The target is AdaA from Pseudomonas, a bifunctional transcriptional activator and DNA repair enzyme. Its binding site spans helices and loops near the C-terminus, where arginines surround tyrosines and other nonpolar side chains.

Target sequence: MSSLPHADVQAFLDEAVESEPQGLTYTPPRISQMIRRALPPWGTIECVQVAHRPHRFEMRRSQHQFVLYRQGSVSDGEVSIDGLRLAGPRALDQFVDFIPAGALFEGWTGERARVGYVLVSVDEDQLAAVCPTYRVQTDLKPLISCHDAFLRGLLERLDQVVHGGKTDALYLETLVMLLMQEVRALQQLPEVVPVNTGEFGPVQRQRLTDYIEASLADEVRLADLSNIVNLSPYHFSRVFRRTFGMSPYQYLLLCRVNRAKHLITTTDRSLLDIALDTGFAGASQFSRAFRRIVGQAASQLRRP

The starting design is a 69-residue minibinder: MDLFEKTALQAYEQALEKNPNMDPLSDEDFEKLVKSVKDKVPDDLSEADKEMQSFDLAYDYLLENGYID

Backbone model:
């Protein structure tokens, strides 16, 4: 028996780089590394590294897709799965996305940090063929930025087993059956956010991001945000951090800087006018926040 | 009471209310919380931004020092 549970991560990353997979497109092309392994007969696992440059992406496949984010954050961007949208900054490293078979997963990002993720594809018909107790699920809905520890743990374990080089078909089948059962169970739960333990649902997230985006130039207070979702400031802060992976103020700053960056690159307006129109109190706050978040001075974006 | 003390107190009292097993801070430990917030909030923010960042920092202090989960 050959086991490679300690296989060098670099050796795994040095496996053959394949062409862009069917049903996944980046515009412009941004995949810097793709390693694909079959999980026959029911699935595949793909380890993807994306060069951090502005891009749009689109994916539609006949299998269900799970996205396990390994690292990164998105300071600006939008994702949509069949019209269910989430825009604005988010930390990726605690979330899972689920894209039902046939659904359109699309979006864009301007973030410069390298993004890495694992994409697990599941063909339910093939799974049912080898697992007689498995029942094909109907009416599965997408999950965007799902923060469920069990679902994430199952995906992490699947990734670890595949990287170990030894395939136990029964173990892999068991993991994927639990993945599918957990997605079903999560969709039978109400969208209502439990006090002190939950995450905002997609509608609540959209209300919060829409409010922040519409109010950037005005004062935004913690109470204004918490009242949108009927929580105390303390509970709001807890749920917000779980949902977005950052504090409310950090999120607000990222949104302001993103708007300012857009105005800097698309208009001739002065940097001070842009700073004030995006909610900064003055040039010093703006310059400090912009350098910290973007990594360079706002004036450098205006170089000829 | 200044903005930083008010904000720290709000975060602390709500944390106590929502976490029945949390031990109350001594006066000394509360002063440390307030100082941590004051030291990290820049002077050049709007009052709304100071309030929001102060609450964030107070929350982070309680979390990072194990007073809340």
């Amino acid at each position: 028996m050959s086991s490679l549970p300690h296989a060098d991560v670099q050796a795994f990353l040095d496996e053959a780089v394949e062409s862009e997979p069917q049903g996944l497109t980046y515009t412009p092309p941004r995949i810097s590394q793709m390693i694909r392994r079959a999980l026959p007969p029911w699935g595949t696992i793909e380890c993807v590294q994306v060069a951090h440059r502005p891009h749009r992406f689109e994916m539609r496949r006949s299998q269900h897709q799970f996205v396990l984010y390994r690292q990164g954050s998105v300071s600006d961007g939008e994702v949509s799965i069949d019209g269910l949208r989430l825009a604005g900054p988010r930390a990726l490293d605690q979330f899972v996305d689920f894209i039902p078979a046939g659904a359109l997963f699309e979006g864009w990002t301007g973030e410069r940090a390298r993004v890495g993720y694992v994409l697990v594809s599941v063909d339910e018909d093939q799974l049912a063929a080898v697992c007689p107790t498995y029942r094909v699920q109907t009416d599965l809905k997408p999950l965007i930025s799902c923060h469920d520890a069990f679902l994430r743990g199952l995906l992490e374990r699947l990734d670890q087993v595949v990287h170990g080089g030894k395939t136990d078909a029964l173990y892999l089948e068991t993991l994927v059956m639990l993945l599918m059962q957990e997605v079903r169970a999560l969709q039978q739960l109400p969208e209502v956010v439990p006090v002190n333990t939950g995450e905002f649902g997609p509608v609540q997230r959209q209300r919060l991001t829409d409010y922040i985006e519409a109010s950037l130039a005005d004062e935004v207070r913690l109470a204004d945000l918490s009242n949108i979702v009927n929580l105390s400031p303390y509970h709001f802060s807890r749920v917000f951090r779980r949902t977005f992976g950052m504090s409310p103020y950090q999120y607000l700053l990222l949104c302001r800087v993103n708007r300012a960056k857009h105005l800097i690159t698309t208009t001739d307006r002065s940097l001070l006018d842009i700073a004030l129109d995006t909610g900064f109190a003055g040039a010093s706050q703006f310059s400090r926040a912009f350098r910290r978040i973007v990594g360079q001075a706002a004036s450098q974006l205006r170089r000829p | 009471m200044d903005l930083f003390e008010k904000t720290a107190l709000q975060a602390y009292e709500q944390a106590l209310e929502k976490n029945p097993n949390m031990d109350p801070l001594s006066d000394e430990d509360f002063e440390k919380l307030v100082k941590s917030v004051k030291d990290k909030v820049p002077d050049d923010l709007s009052e709304a931004d100071k309030e929001m960042q102060s609450f964030d920092l107070a929350y982070d202090y309680l979390l990072e020092n194990g007073y809340i989960d």

All structures and binding outcomes here are computed, not measured. Each mutant is built on the running best, initially the starting design. Changes are always in the binder, and three-digit residue numbers always belong to the target.

## Mutant 1: A48R, E51L, M52F

In the binder's third helix, A48 rests against target E219 and R221, E51 forms a salt bridge with R221, and M52 nestles among V220, R221, P248, Y249 and L252.

This mutant is predicted to be far less able to bind the target, and no reliable pose emerges. Possibly R221 repels the new arginine while losing its acidic partner, or the rigid phenylalanine fits poorly.

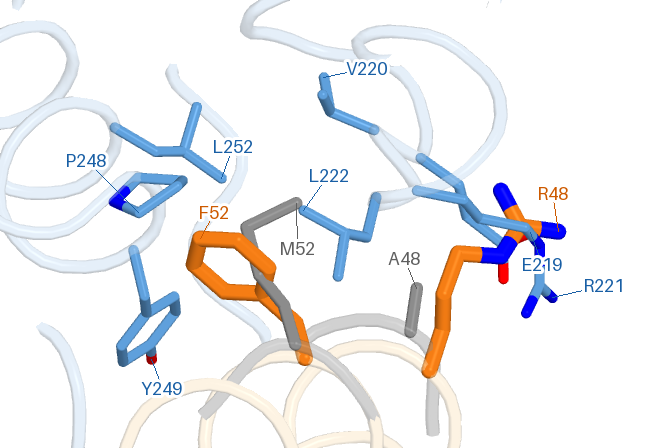
M52F and A48R laid onto the earlier pose near target R221, Y249 and L252, with old side chains gray, new ones orange and target residues blue. Dashes in these pictures mark polar contacts in a single prediction; the text follows the consensus of the predictions, so the two can differ.

## Mutant 2: L45I, A48S, Y59W

Loop residue L45 touches target Q285. In helix 3, A48 meets E219 and R221, while Y59 lies against Y234, R238 and R241.

Predicted affinity is lower than that of the running best. The replacements keep these contacts and W59 adds S237, but binder D44 loses its hold on Q285. The branched isoleucine next door may disturb the loop, though no change is isolated.

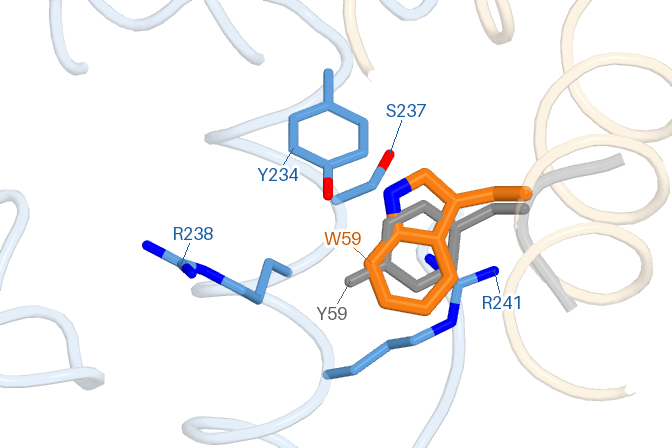
Y59W beside target Y234, S237, R238 and R241.

## Mutant 3: D44S

Loop residue D44 hydrogen-bonds to target S284 and the Q285 backbone, and forms a salt bridge with R288.

In the model, D44S binds far less tightly than the running best. Serine only grazes A281 and R288, and binder P42 loses contact with R288. The aspartate's charge and reach probably anchor this loop.

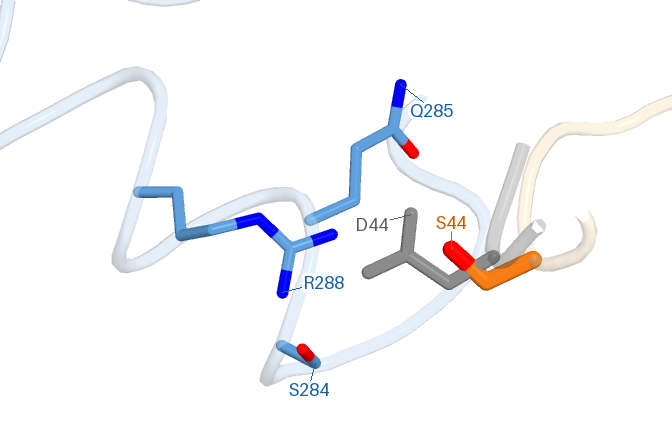
D44S near target S284, Q285 and R288.

## Mutant 4: Q14I, N19Y, D44L

Q14 in helix 1 hydrogen-bonds to the backbone of target Y234, and loop residue N19 also bonds to that tyrosine. D44 engages S284, Q285 and R288.

These changes are expected to leave the binder much less able to bind, and its placement becomes uncertain. Leucine offers neither charge nor side-chain hydrogen bonds, so losing D44 could suffice, although the other changes may contribute.

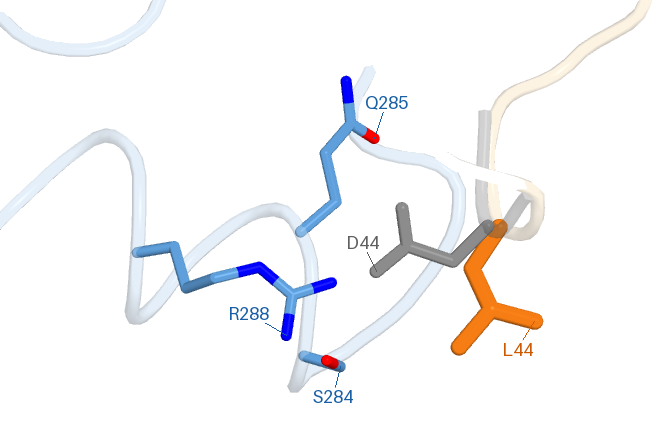
D44L with target S284, Q285 and R288.

## Mutant 5: Q14N, F55L, I68Y

All three positions touch target Y234: Q14 from helix 1, I68 from the tail, and F55 from helix 3, where it also covers L222 and P233.

Computed affinity falls far below that of the running best, with no dependable model of the complex. Leucine may underfill the nonpolar patch beneath F55, but its effect cannot be separated from the others.

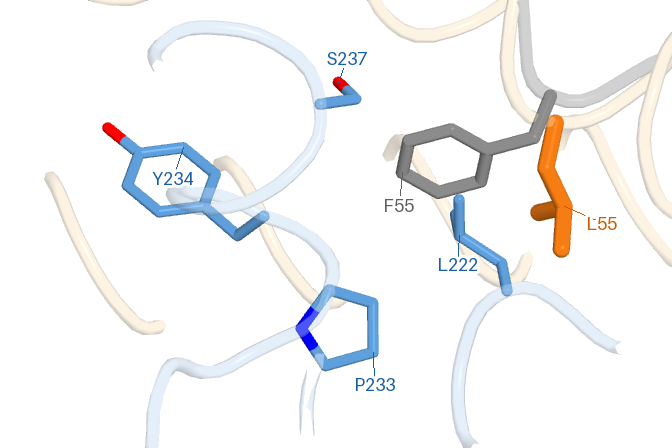
F55L near target L222, P233, Y234 and S237.

## Mutant 6: D23E

D23 sits in a loop and has no consistent contact with the target.

D23E is predicted to bind more tightly and becomes the running best. Glutamate keeps the charge and likewise makes no lasting contact, so the reason for the gain is unclear.

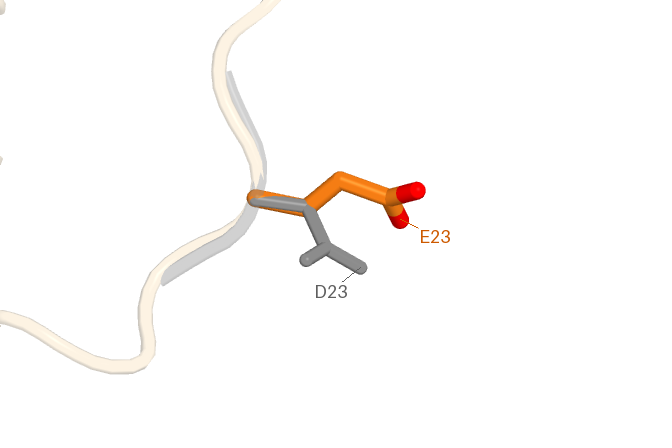
D23E, with no target residue close enough to be drawn.

## Mutant 7: P42Y, E51Q, Y59Q

Loop residue P42 leans on target R288. In helix 3, E51 pairs with R221, and Y59 now lies across Y234, S237, R238 and R241.

The model leaves this mutant far less able to bind. Y42 still touches R288, but Q51 reduces the salt bridge to a hydrogen bond. Q59 bonds to S237 and R241 yet leaves Y234, and binder M52 slips off L252. The new hydrogen bonds apparently cannot replace the lost charge and aromatic surface.

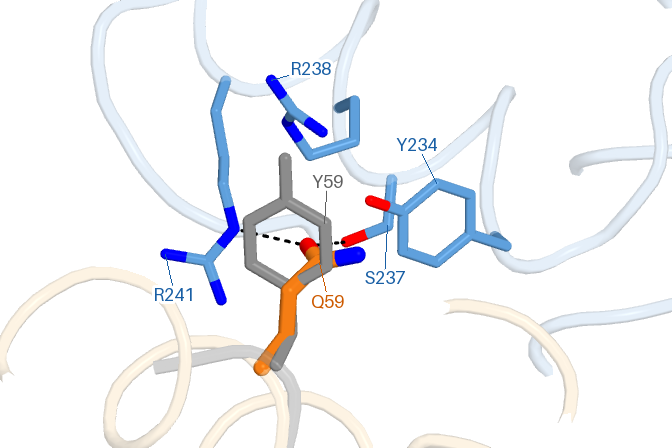
Y59Q among target Y234, S237, R238 and R241.

## Mutant 8: Q53L

Q53 in helix 3 sits against target Y249.

Modelled affinity is lower than that of the running best. Leucine keeps the contact, but binder D49 loses its hydrogen bond to Y249, which may explain the cost in this background.

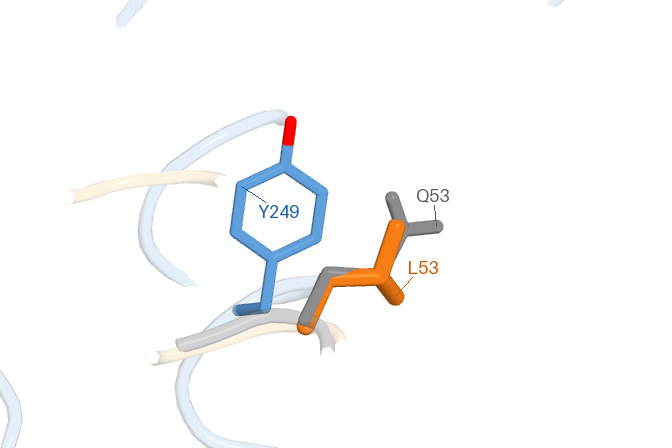
Q53L beside target Y249.

## Mutant 9: A11V

A11 in helix 1 only brushes target Y234.

A11V is expected to bind more tightly and is carried forward. Valine still only skims Y234, while binder M52 loses L252 and Y59 loses S237. The contacts do not account for the improvement.

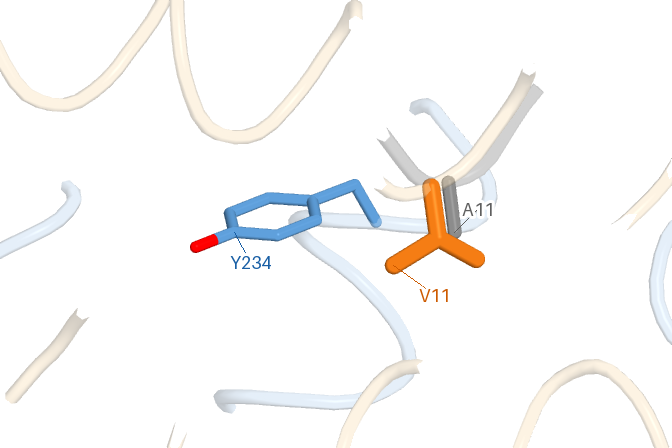
A11V near target Y234.

## Mutant 10: L16R, K18Y, Q53L

In helix 1, L16 has no regular target contact and K18 touches Y234. Q53 in helix 3 meets Y249.

Together the changes are predicted to make the binder better able to bind, and all three enter the running best. Y18 spreads over target V195, Y234, H235 and R238, R16 stays off the interface, and L53 keeps Y249. Binder M52 picks up P248 and Y59 regains S237.

The broad tyrosine ring is a plausible source of the gain, especially as Q53L alone was unfavorable earlier, but K18Y is not tested by itself.

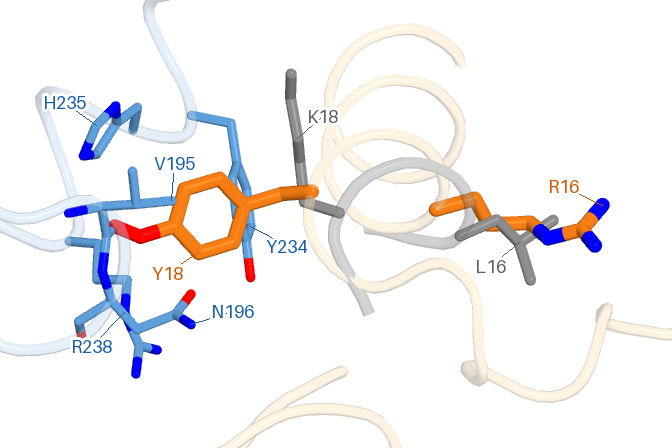
K18Y and L16R, with target V195, Y234, H235 and R238.

## Mutant 11: Q14V, A15Y, Y18S

These helix 1 residues all touch target Y234. Q14 also bonds to its backbone, and Y18 extends to V195, H235 and R238.

Predicted affinity drops far below that of the running best. V14 touches Y234 without the hydrogen bond, Y15 and S18 make no stable contact, and binder N19 loses its bond too. Helix 1 seems to lose much of its grip, and a tyrosine at 15 does not stand in for the one at 18.

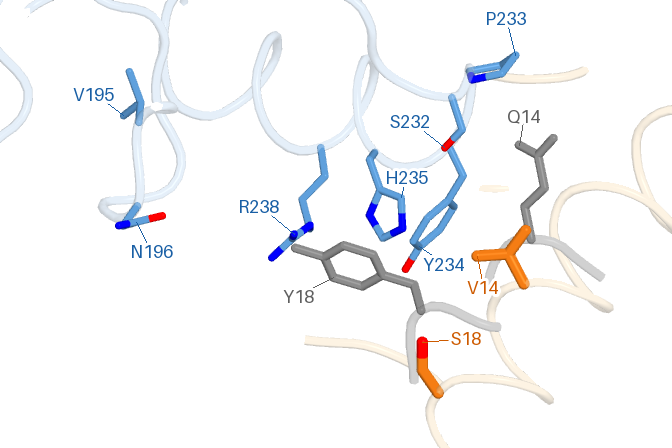
Y18S and Q14V near target V195, Y234, H235 and R238.

## Mutant 12: D60I

D60 in helix 3 forms a salt bridge with target R241.

D60I is computed to bind less tightly than the running best. Isoleucine hardly reaches R241, and binder D56 also loses its bonds to that arginine, although Y18 gains one to H235. D60 may help hold R241 where D56 can engage it.

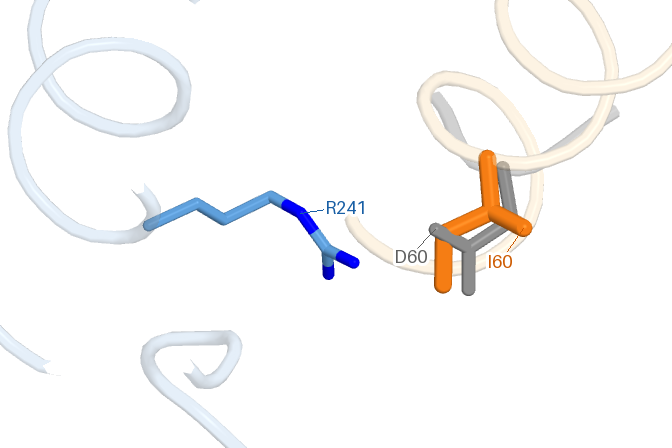
D60I beside target R241.

## Mutant 13: A48S

A48 in helix 3 lies against target E219 and R221.

A48S is predicted to leave the binder about as able to bind, and is not kept. Serine is small enough to make the same contacts. This suggests that L45I or Y59W caused the decline in mutant 2.

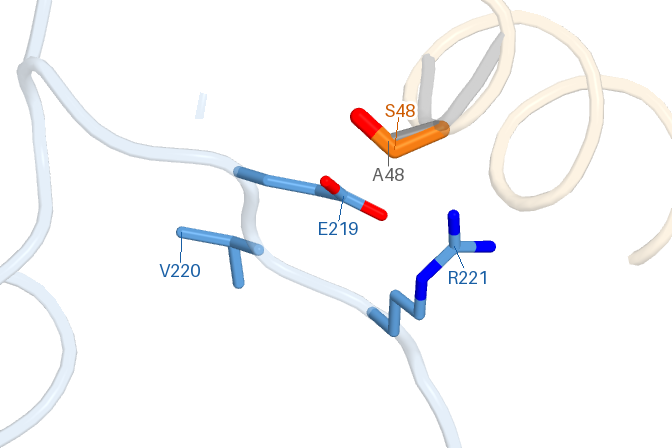
A48S near target E219, V220 and R221.

## Mutant 14: L53Y

L53 in helix 3 rests on target Y249.

Modelled affinity is about the same, so leucine stays. Tyrosine touches only the same residue, suggesting that extra bulk finds little more to hold here.

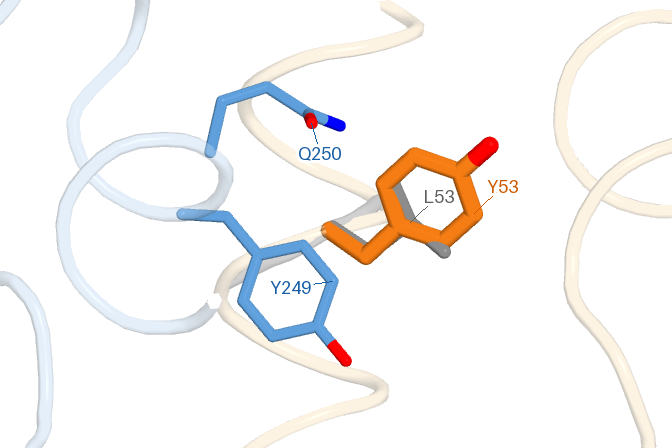
L53Y with target Y249 and Q250.

## Mutant 15: Q14S

Q14 in helix 1 touches target Y234 and hydrogen-bonds to its backbone.

Q14S is expected to bind about as well as the running best, which stays unchanged. Serine keeps the contact without the bond, while binder Y59 loses S237 and I68 loses Y234. That bond appears dispensable, so its loss alone is unlikely to explain the earlier declines involving Q14.

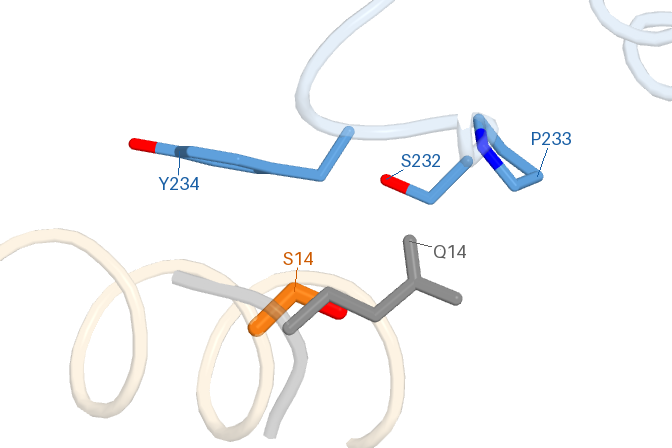
Q14S near target S232, P233 and Y234.

## Mutant 16: A15G, A48V, D56N

A15 in helix 1 touches target Y234. In helix 3, A48 meets E219 and R221, while D56 forms a salt bridge with R241 and hydrogen-bonds to S247 and the Y249 backbone.

This mutant is predicted to be less able to bind. N56 loses the salt bridge and the S247 bond, G15 only grazes Y234, and V48 keeps its neighbors. Binder D49 also loses its bond to Y249. The missing charge is a likely cause, though glycine may also loosen helix 1.

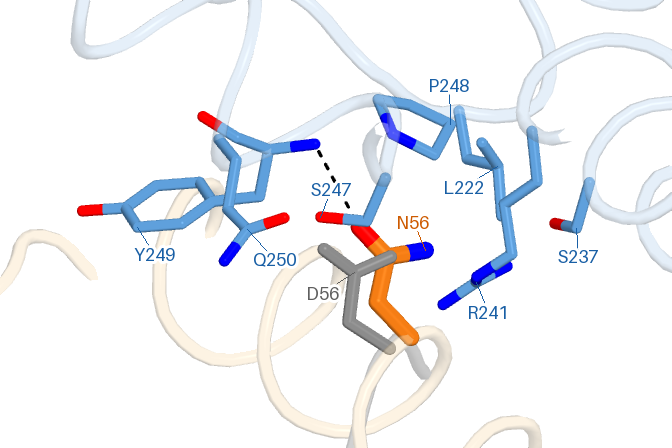
D56N among target R241, S247, P248 and Y249.

## Mutant 17: D49E, E51D, D60R

These helix 3 acids pair with target arginines: D49 with R256, E51 with R221, and D60 with R241. D49 also hydrogen-bonds to Y249 and Q285.

Computed affinity is far lower than that of the running best. E49 keeps R256 and Q285 but loses the Y249 bond, and the shorter D51 no longer reaches R221. R60 puts a positive charge beside R241, and binder D56 loses hydrogen bonds. Repulsion and poorly matched side-chain lengths probably combine.

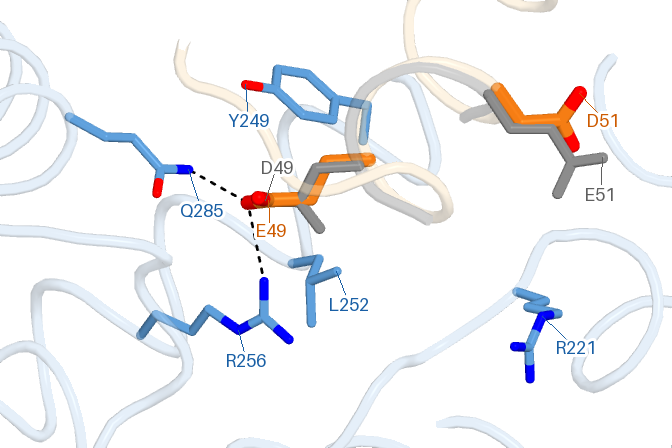
D49E and E51D near target R221, Y249, R256 and Q285.

## What this target wants

The best design overall is mutant 10, which carries A11V, L16R, K18Y, D23E and Q53L. It has a confidently modelled interface and is predicted to bind far better than the start.

Final sequence: MDLFEKTALQVYEQAREYNPNMEPLSDEDFEKLVKSVKDKVPDDLSEADKEMLSFDLAYDYLLENGYID

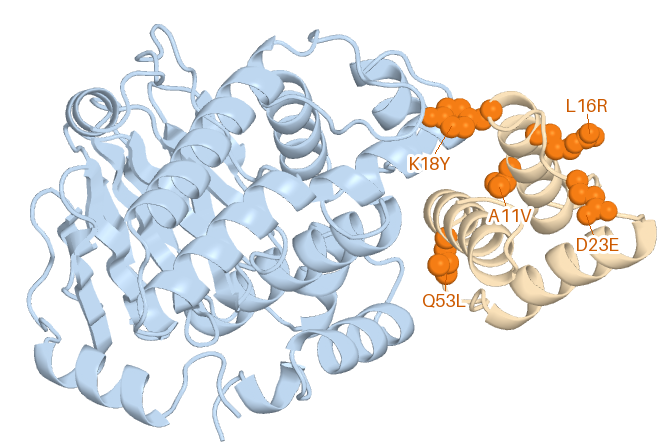
The final complex, with the target pale blue, the binder pale orange and side chains that differ from the start as orange spheres.

The predictions favor binder acids facing the target's arginines: D44 at R288, D49 at R256, E51 at R221, and D56 and D60 at R241. The evidence is cleanest for D44 and D60, each changed alone.

They also favor broad nonpolar coverage, with binder Y18, F55 and Y59 around target Y234 and flexible M52 between V220 and Y249, though these were changed only in combinations. Binder positions 14 and 48 accept serine, and 53 takes leucine or tyrosine in the final background. V11 and E23 are favored for reasons the contacts leave open.

The models argue against neutralizing the acids, shortening E51, placing positive charge beside the target's arginines, or trading the aromatic rings for smaller side chains.